# Mutating a minibinder against Legionella N-acetyltransferase GCN5

A lone tyrosine stands out among the leucines and charged residues of the site examined here, on the N-acetyltransferase GCN5 from Legionella. The binder is a 79-residue miniprotein.

Target sequence: MKNLQIKLTGTLSEDIETRMEQGFIEYEKEHGIEINYKRFYFLLLDEQEIAFGVLNAFTVYEEIYVDDLWIDKSIRGQGYGRLLLTALEDHFTGKGYNNINLVTNAFQAPAFYKKCGYEVEFVRENKTNPKLTKTFFIKYF

Starting binder: SLPRFIRERIRRLFPGVNTDNLPDPVELPNNIIVVEAKVRWNGQRQFVRLVIQRRVEDGEDVYFLDGILIEMLPDDDDQ

In silico complex, binder last:
Amino acid sequence: MKNLQIKLTGTLSEDIETRMEQGFIEYEKEHGIEINYKRFYFLLLDEQEIAFGVLNAFTVYEEIYVDDLWIDKSIRGQGYGRLLLTALEDHFTGKGYNNINLVTNAFQAPAFYKKCGYEVEFVRENKTNPKLTKTFFIKYF
Amino acid sequence: SLPRFIRERIRRLFPGVNTDNLPDPVELPNNIIVVEAKVRWNGQRQFVRLVIQRRVEDGEDVYFLDGILIEMLPDDDDQ
Repeated sequence: MKNLQIKLTGTLSEDIETRMEQGFIEYEKEHGIEINYKRFYFLLLDEQEIAFGVLNAFTVYEEIYVDDLWIDKSIRGQGYGRLLLTALEDHFTGKGYNNINLVTNAFQAPAFYKKCGYEVEFVRENKTNPKLTKTFFIKYF
Repeated sequence: SLPRFIRERIRRLFPGVNTDNLPDPVELPNNIIVVEAKVRWNGQRQFVRLVIQRRVEDGEDVYFLDGILIEMLPDDDDQ
């Protein structure tokens, strides 16, 4: 038997990460699956390339997850958030993806995503802090 | 058709914008098509570049959007 320990750490060495990732790749190959992970950004820039909006997302398997959608305060409420989501949707249409999904807290923007045509999958209620209630949204291709 | 595909994509990005006078698309090698347009939407000038892939499926042209660049422009000095 091996003498094993559990260690909490805030960092992961490159060697450990590589070994872990290789293990996942081997398992996925056994099932005929590719992770298809790629992080990307849609940017809204002015003529001087100053960013006024960012959509931060990644692909994984046949899905796209939106991590962040940010619009500078000076231009909020003018349809730019929807513009970035539409760009994402149009870019991935017809390329074999199943859905776009995301999570937002009650204090953030659940009404916005409904207006953009995203469906609620479920709500994870936080009764002690209702502002942190999460709504899980999805839009199928 | 390519003109319809371009108009539909621009109208989705910028609802209500006039698409009657879009610039002609530029065809590049390997079935790549590029459209660059300036539109006014919600009182703000926008530059948009679409990169489009043409493929043939069942004897018909099919189009896919491979790239989108959108840039807010300052007010036009050429008024």

Nothing here is tested at the bench: all structures and effects on binding are computed. Each candidate carries mutations in the binder and is compared with the reference, the best design up to that point. The first reference is the starting binder, which the model cannot place reliably on the target.

## R9A, Q46S, E71R and M72Q

With R9A, Q46S, E71R and M72Q together, the binder is predicted to underperform the reference. The mutations span the first helix and the third and fourth strands. Neither design has a dependable pose, so no contact explains the loss.

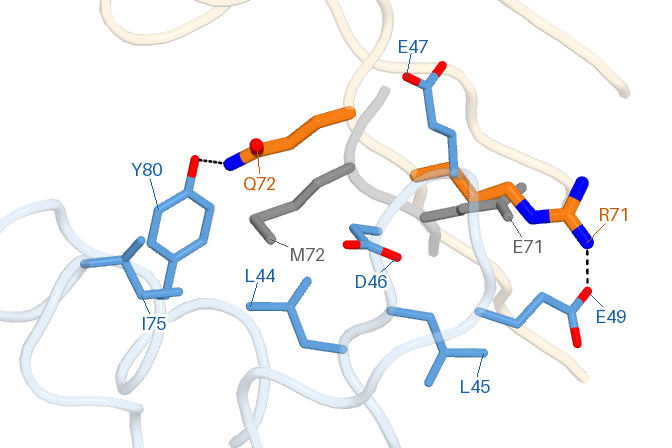
M72Q and E71R near target residues L44 to E47, E49, I75 and Y80, with old side chains gray, new ones orange and target residues blue. These views use one predicted model apiece and draw its polar contacts as dashes; the discussion ignores those that don't recur across predictions.

## M72D

The predicted outcome for M72D, relative to the reference, is a loss. A flexible hydrophobic side chain on the fourth strand becomes short and charged. Placement remains uncertain, but both polar replacements tried here accompany losses, hinting that the position favors a nonpolar residue.

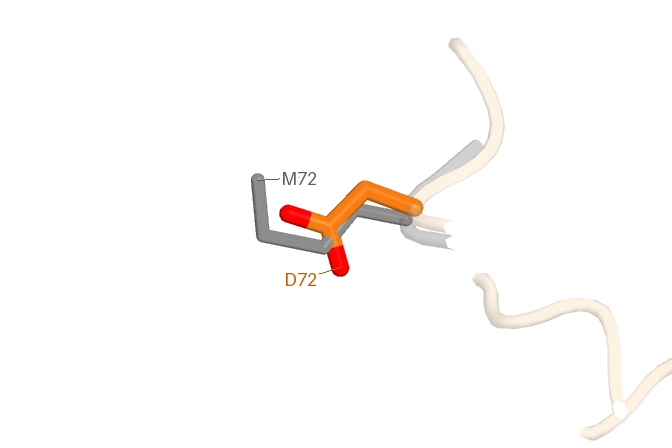
M72D, with the old binder overlaid on the new pose and no target residue close enough to draw.

## F14M

For binding, F14M is predicted to be detrimental. This loop position stays hydrophobic but gives up its rigid ring. The ring's shape may matter, although the poses are too uncertain to show why.

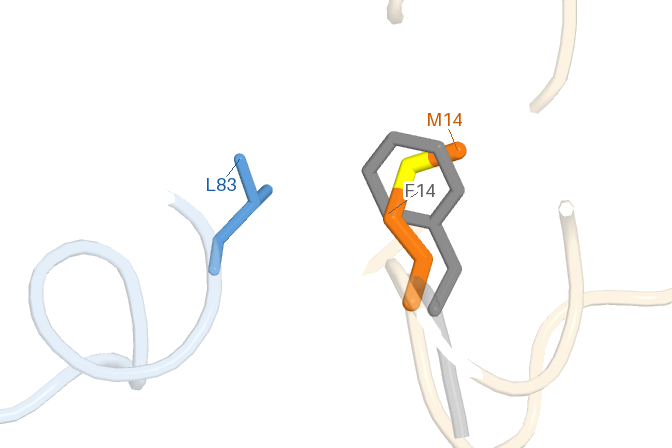
F14M beside target L83.

## R12L, F64I, G67N and I70N

When R12L, F64I, G67N and I70N are combined, predicted binding goes down. The first helix loses a positive charge, and the fourth strand loses an aromatic ring and gains polar groups. Without a reliable pose, the cause stays open.

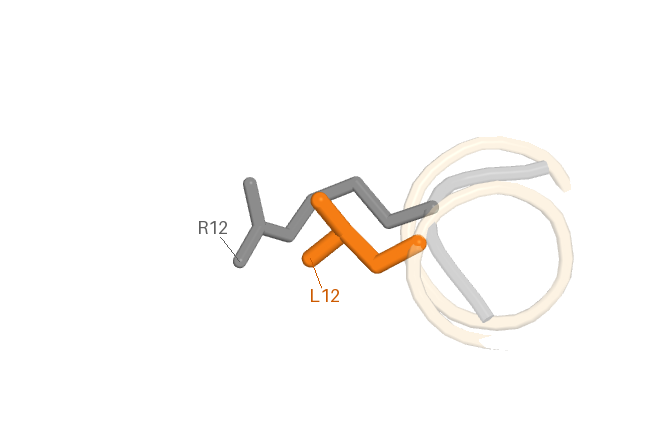
R12L, with the old binder overlaid on the new pose and no target residue close enough to draw.

## R12K

Assessed alone, R12K underperforms the reference in the prediction. Lysine keeps the charge on the first helix but lacks arginine's broad guanidinium group. Charge alone therefore seems insufficient, though neither pose is trustworthy.

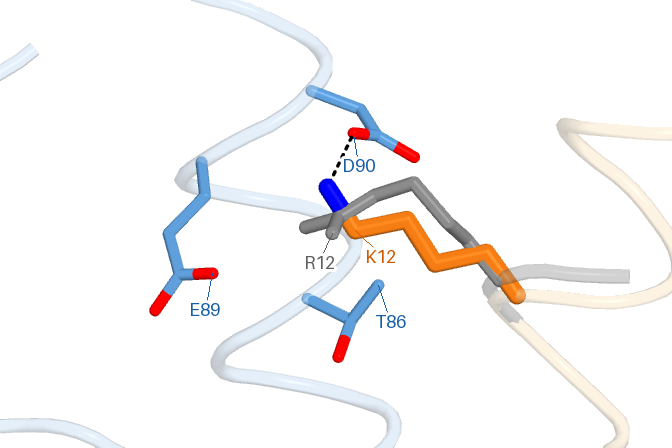
R12K with target T86, E89 and D90.

## E71G

The computed outcome for E71G is a wash. Removing this acidic side chain from the fourth strand leaves the placement unresolved, and the starting binder remains the reference.

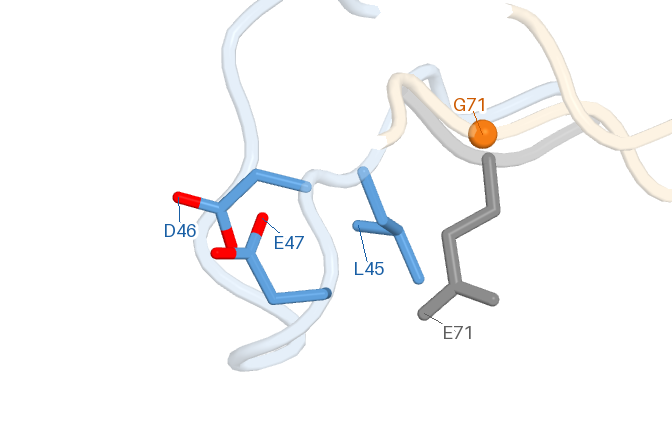
E71G with target L45, D46 and E47.

## E71K

As far as modelled binding goes, E71K is beneficial. Where the glutamate design has no settled pose, the lysine design docks with a salt bridge from K71 to target E49. Since glycine makes no difference, the gain probably comes from adding the lysine rather than removing the acid. The earlier arginine came with other mutations and cannot be judged separately. E71K is carried forward.

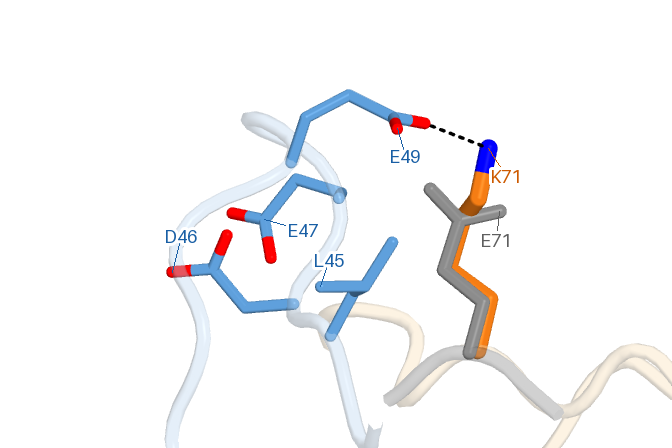
E71K with target L45, D46, E47 and E49.

## Q46M

With Q46M, predicted binding goes up. On the third strand, glutamine hydrogen-bonds to target Y80, the site's tyrosine, whereas methionine lies against it. Nonpolar contact with the ring plausibly outweighs a hydrogen bond that water could also supply. Q46M joins the reference.

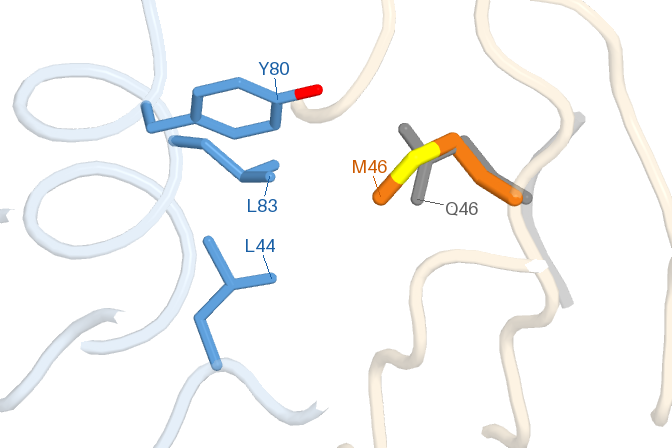
Q46M with target L44, Y80 and L83.

## Q44E

The Q44E candidate is expected to underperform the reference. This third-strand glutamine only grazes target Y80, and the glutamate grazes both Q78 and Y80. An unpaired charge at the edge of the interface may be unfavorable, but such light contacts explain little.

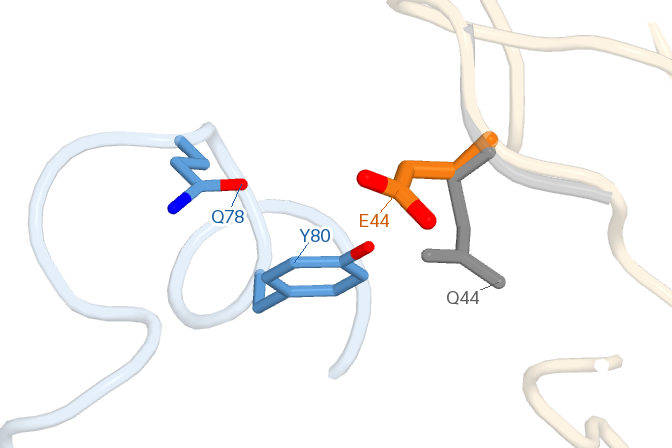
Q44E with target Q78 and Y80.

## D66Y

Against the reference, the predicted outcome for D66Y is a loss. The fourth-strand aspartate forms a salt bridge with target K95, while tyrosine merely brushes H91 and K95. The larger side chain apparently supplies too little contact to replace the charge pair.

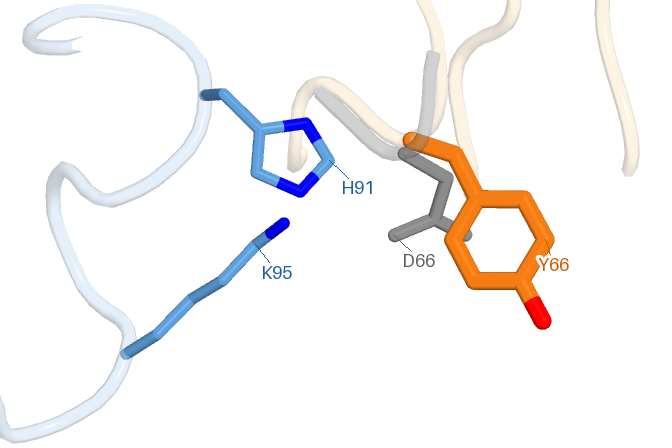
D66Y with target H91 and K95.

## D77N

For predicted binding, D77N is neutral. The position lies in the binder's C-terminal loop, where neither aspartate nor asparagine holds a lasting contact with the target. The reference keeps D77.

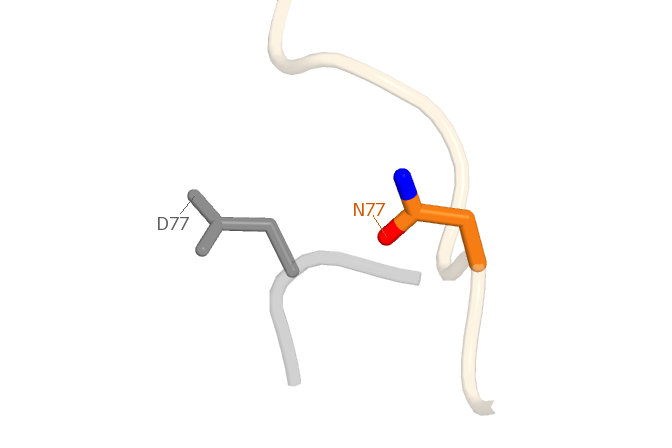
D77N, with the old binder overlaid on the new pose and no target residue close enough to draw.

## R12A

With R12A, computed binding falls sharply. In the reference, the arginine rests against target T86 and D90 and forms salt bridges with E89 and D90. With alanine, the model can no longer place the binder reliably. Together with the lysine result, this suggests an anchor that depends on arginine's reach and shape as well as its charge.

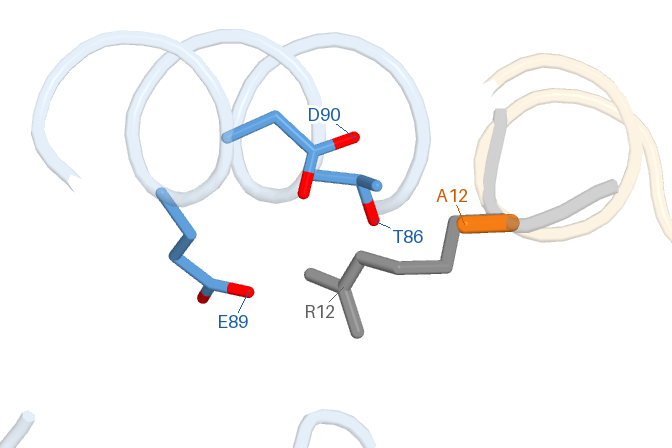
R12A with target T86, E89 and D90.

## D77L

With D77L, the binder is predicted to perform like the reference. Leucine, like aspartate and asparagine, finds no persistent partner on the target. This loop position appears indifferent to the chemistries tried, and the mutation is not retained.

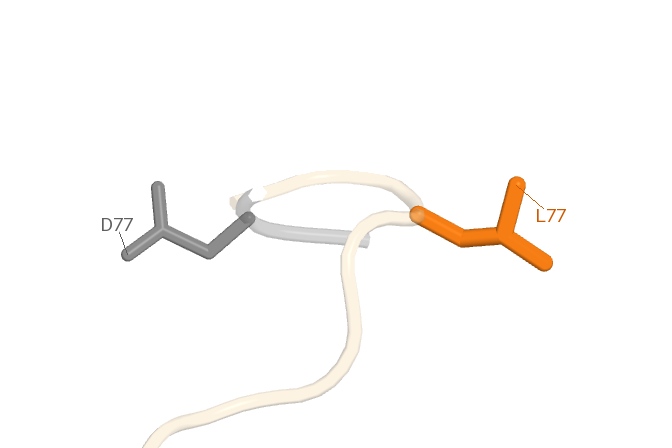
D77L, with the old binder overlaid on the new pose and no target residue close enough to draw.

## P74S

The modelled outcome for P74S is a gain. The loop proline sits against target E47, whereas serine hydrogen-bonds to it through both backbone and side chain. Binder L73 also comes into contact with E47. Proline lacks an amide hydrogen, so replacing it probably lets the loop offer a donor to the acidic residue. P74S is kept.

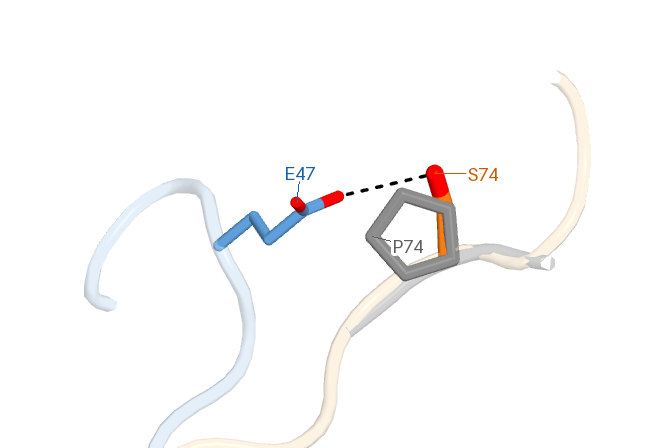
P74S beside target E47.

## E8M, R9L, N30D and R45L

Taken together, E8M, R9L, N30D and R45L are predicted to be beneficial. Only position 9, on the first helix, touches the target consistently: arginine contacts D90 and forms a salt bridge with it, and leucine keeps the contact without the bridge. Positions 8, 30 and 45 have no stable partner before or after.

Elsewhere, binder L65 gains contact with target H91, and binder I68 with target F42. The fourth strand may be seated more closely, but no single mutation can be credited. All four enter the reference.

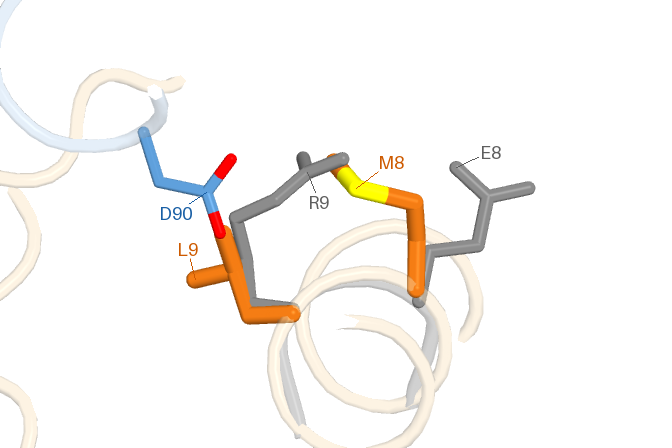
R9L and E8M, with target D90.

## F14L, F64K, L65K and L73Y

When F14L, F64K, L65K and L73Y are combined, predicted binding drops steeply. In the reference, F14 contacts target L83, F64 lies against G94 and K95, and L73 meets E47. Binder L65 contacts target D90 and H91, with a backbone hydrogen bond to K95. The candidate has no credible pose. Placing lysines near target K95 could add repulsion to the loss of nonpolar contact, but the individual effects are unresolved.

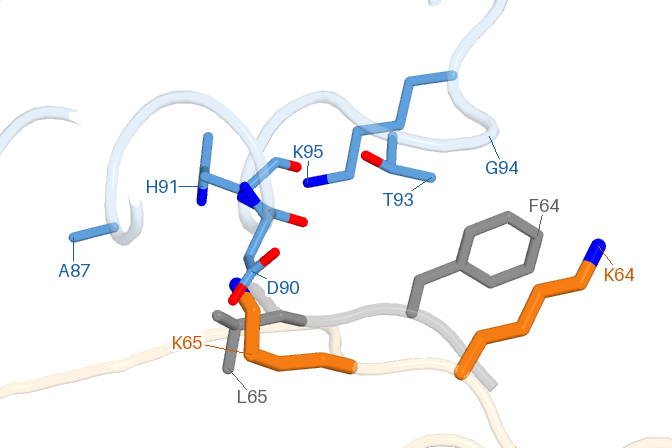
L65K and F64K with target A87, D90, H91, T93, G94 and K95.

## L13M, L65W, D66W and S74V

Carrying L13M, L65W, D66W and S74V, the binder is expected to underperform the reference by a wide margin. In the reference, L13 nestles against target L83, T86 and A87, and its backbone hydrogen-bonds to R82. Binder L65 and D66 engage target K95, and S74 bonds to E47. The mutated binder has no dependable placement. Adjacent tryptophans may crowd the strand, and D66W removes the salt-bridging acid, as D66Y does, though neither effect is isolated.

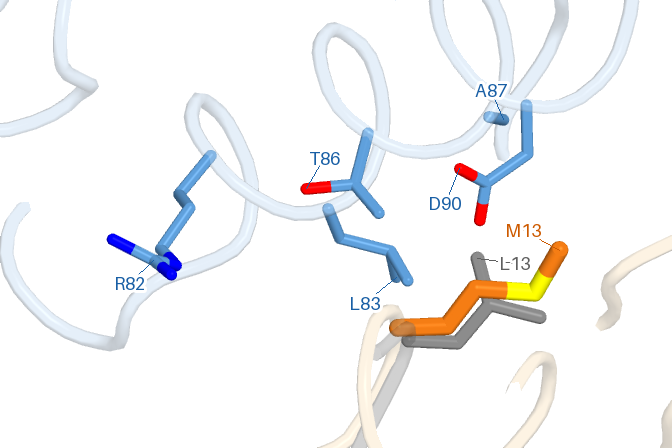
L13M with target R82, L83, T86, A87 and D90.

## R12Q, L13Y, G67Q and I68L

The predicted outcome for R12Q, L13Y, G67Q and I68L is a large loss. Beforehand, R12 and L13 grip the target helix, G67 skims target H91, and I68 contacts target F42 and A87. Afterwards, the pose is uncertain. Losing the arginine's salt bridges could be enough, given R12A, but the added bulk at positions 13 and 67 may also contribute.

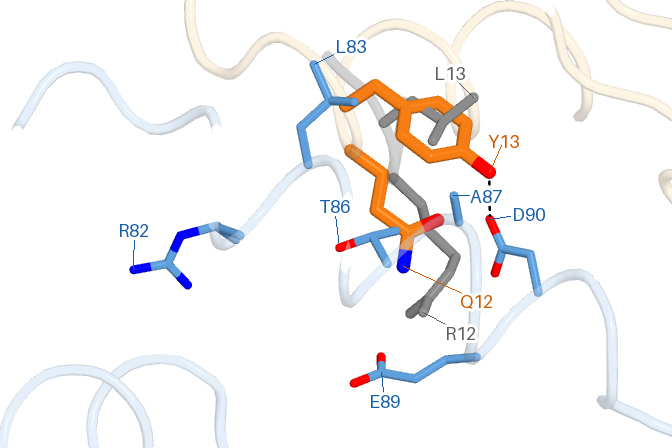
L13Y and R12Q with target R82, L83, T86, A87, E89 and D90.

## Final design

The best design combines E71K, Q46M and P74S with E8M, R9L, N30D and R45L. It is predicted to bind far better than the starting binder, and its interface is modelled with confidence.

Final binder: SLPRFIRMLIRRLFPGVNTDNLPDPVELPDNIIVVEAKVRWNGQLMFVRLVIQRRVEDGEDVYFLDGILIKMLSDDDDQ

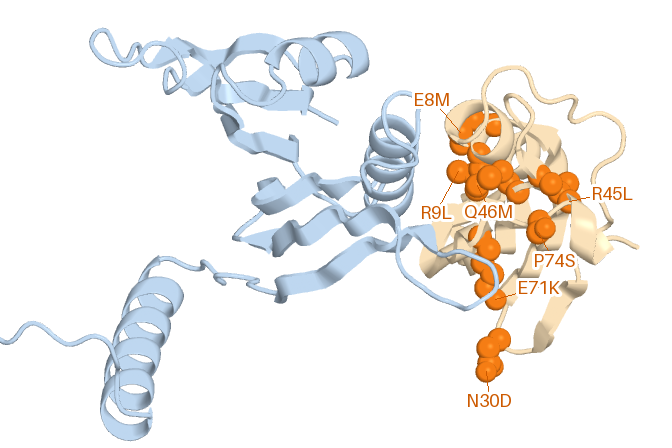
The final complex, with the target pale blue, the binder pale orange and side chains that differ from the start as orange spheres.

## What the target wants from a binder

The predictions favor a hydrophobic center flanked by complementary charges. Along the target helix, they favor arginine at binder position 12 for target E89 and D90, with L13 and F14 against target L83. Target Y80 is covered by binder W41, M46 and M72, and methionine is preferred to glutamine at position 46.

The binder's fourth strand carries much of the rest. Its I70 and M72 make backbone hydrogen bonds with target L45 and lay nonpolar side chains on target L44, while F64, L65 and I68 extend the contact. The evidence for W41 and for these last three, as for L13 and I70, comes only from modelled contacts or combined mutations. At the flanks, the predictions favor aspartate at position 66 for target K95, lysine at 71 for target E49, and serine at 74, whose backbone bond to target E47 persists in the final model.

They disfavor replacing R12, even with lysine, as well as methionine at 14, an acid at 44 or 72, and bulky aromatics in place of D66. Position 77 appears to matter little, although its aspartate ends up near the like charge of target E47.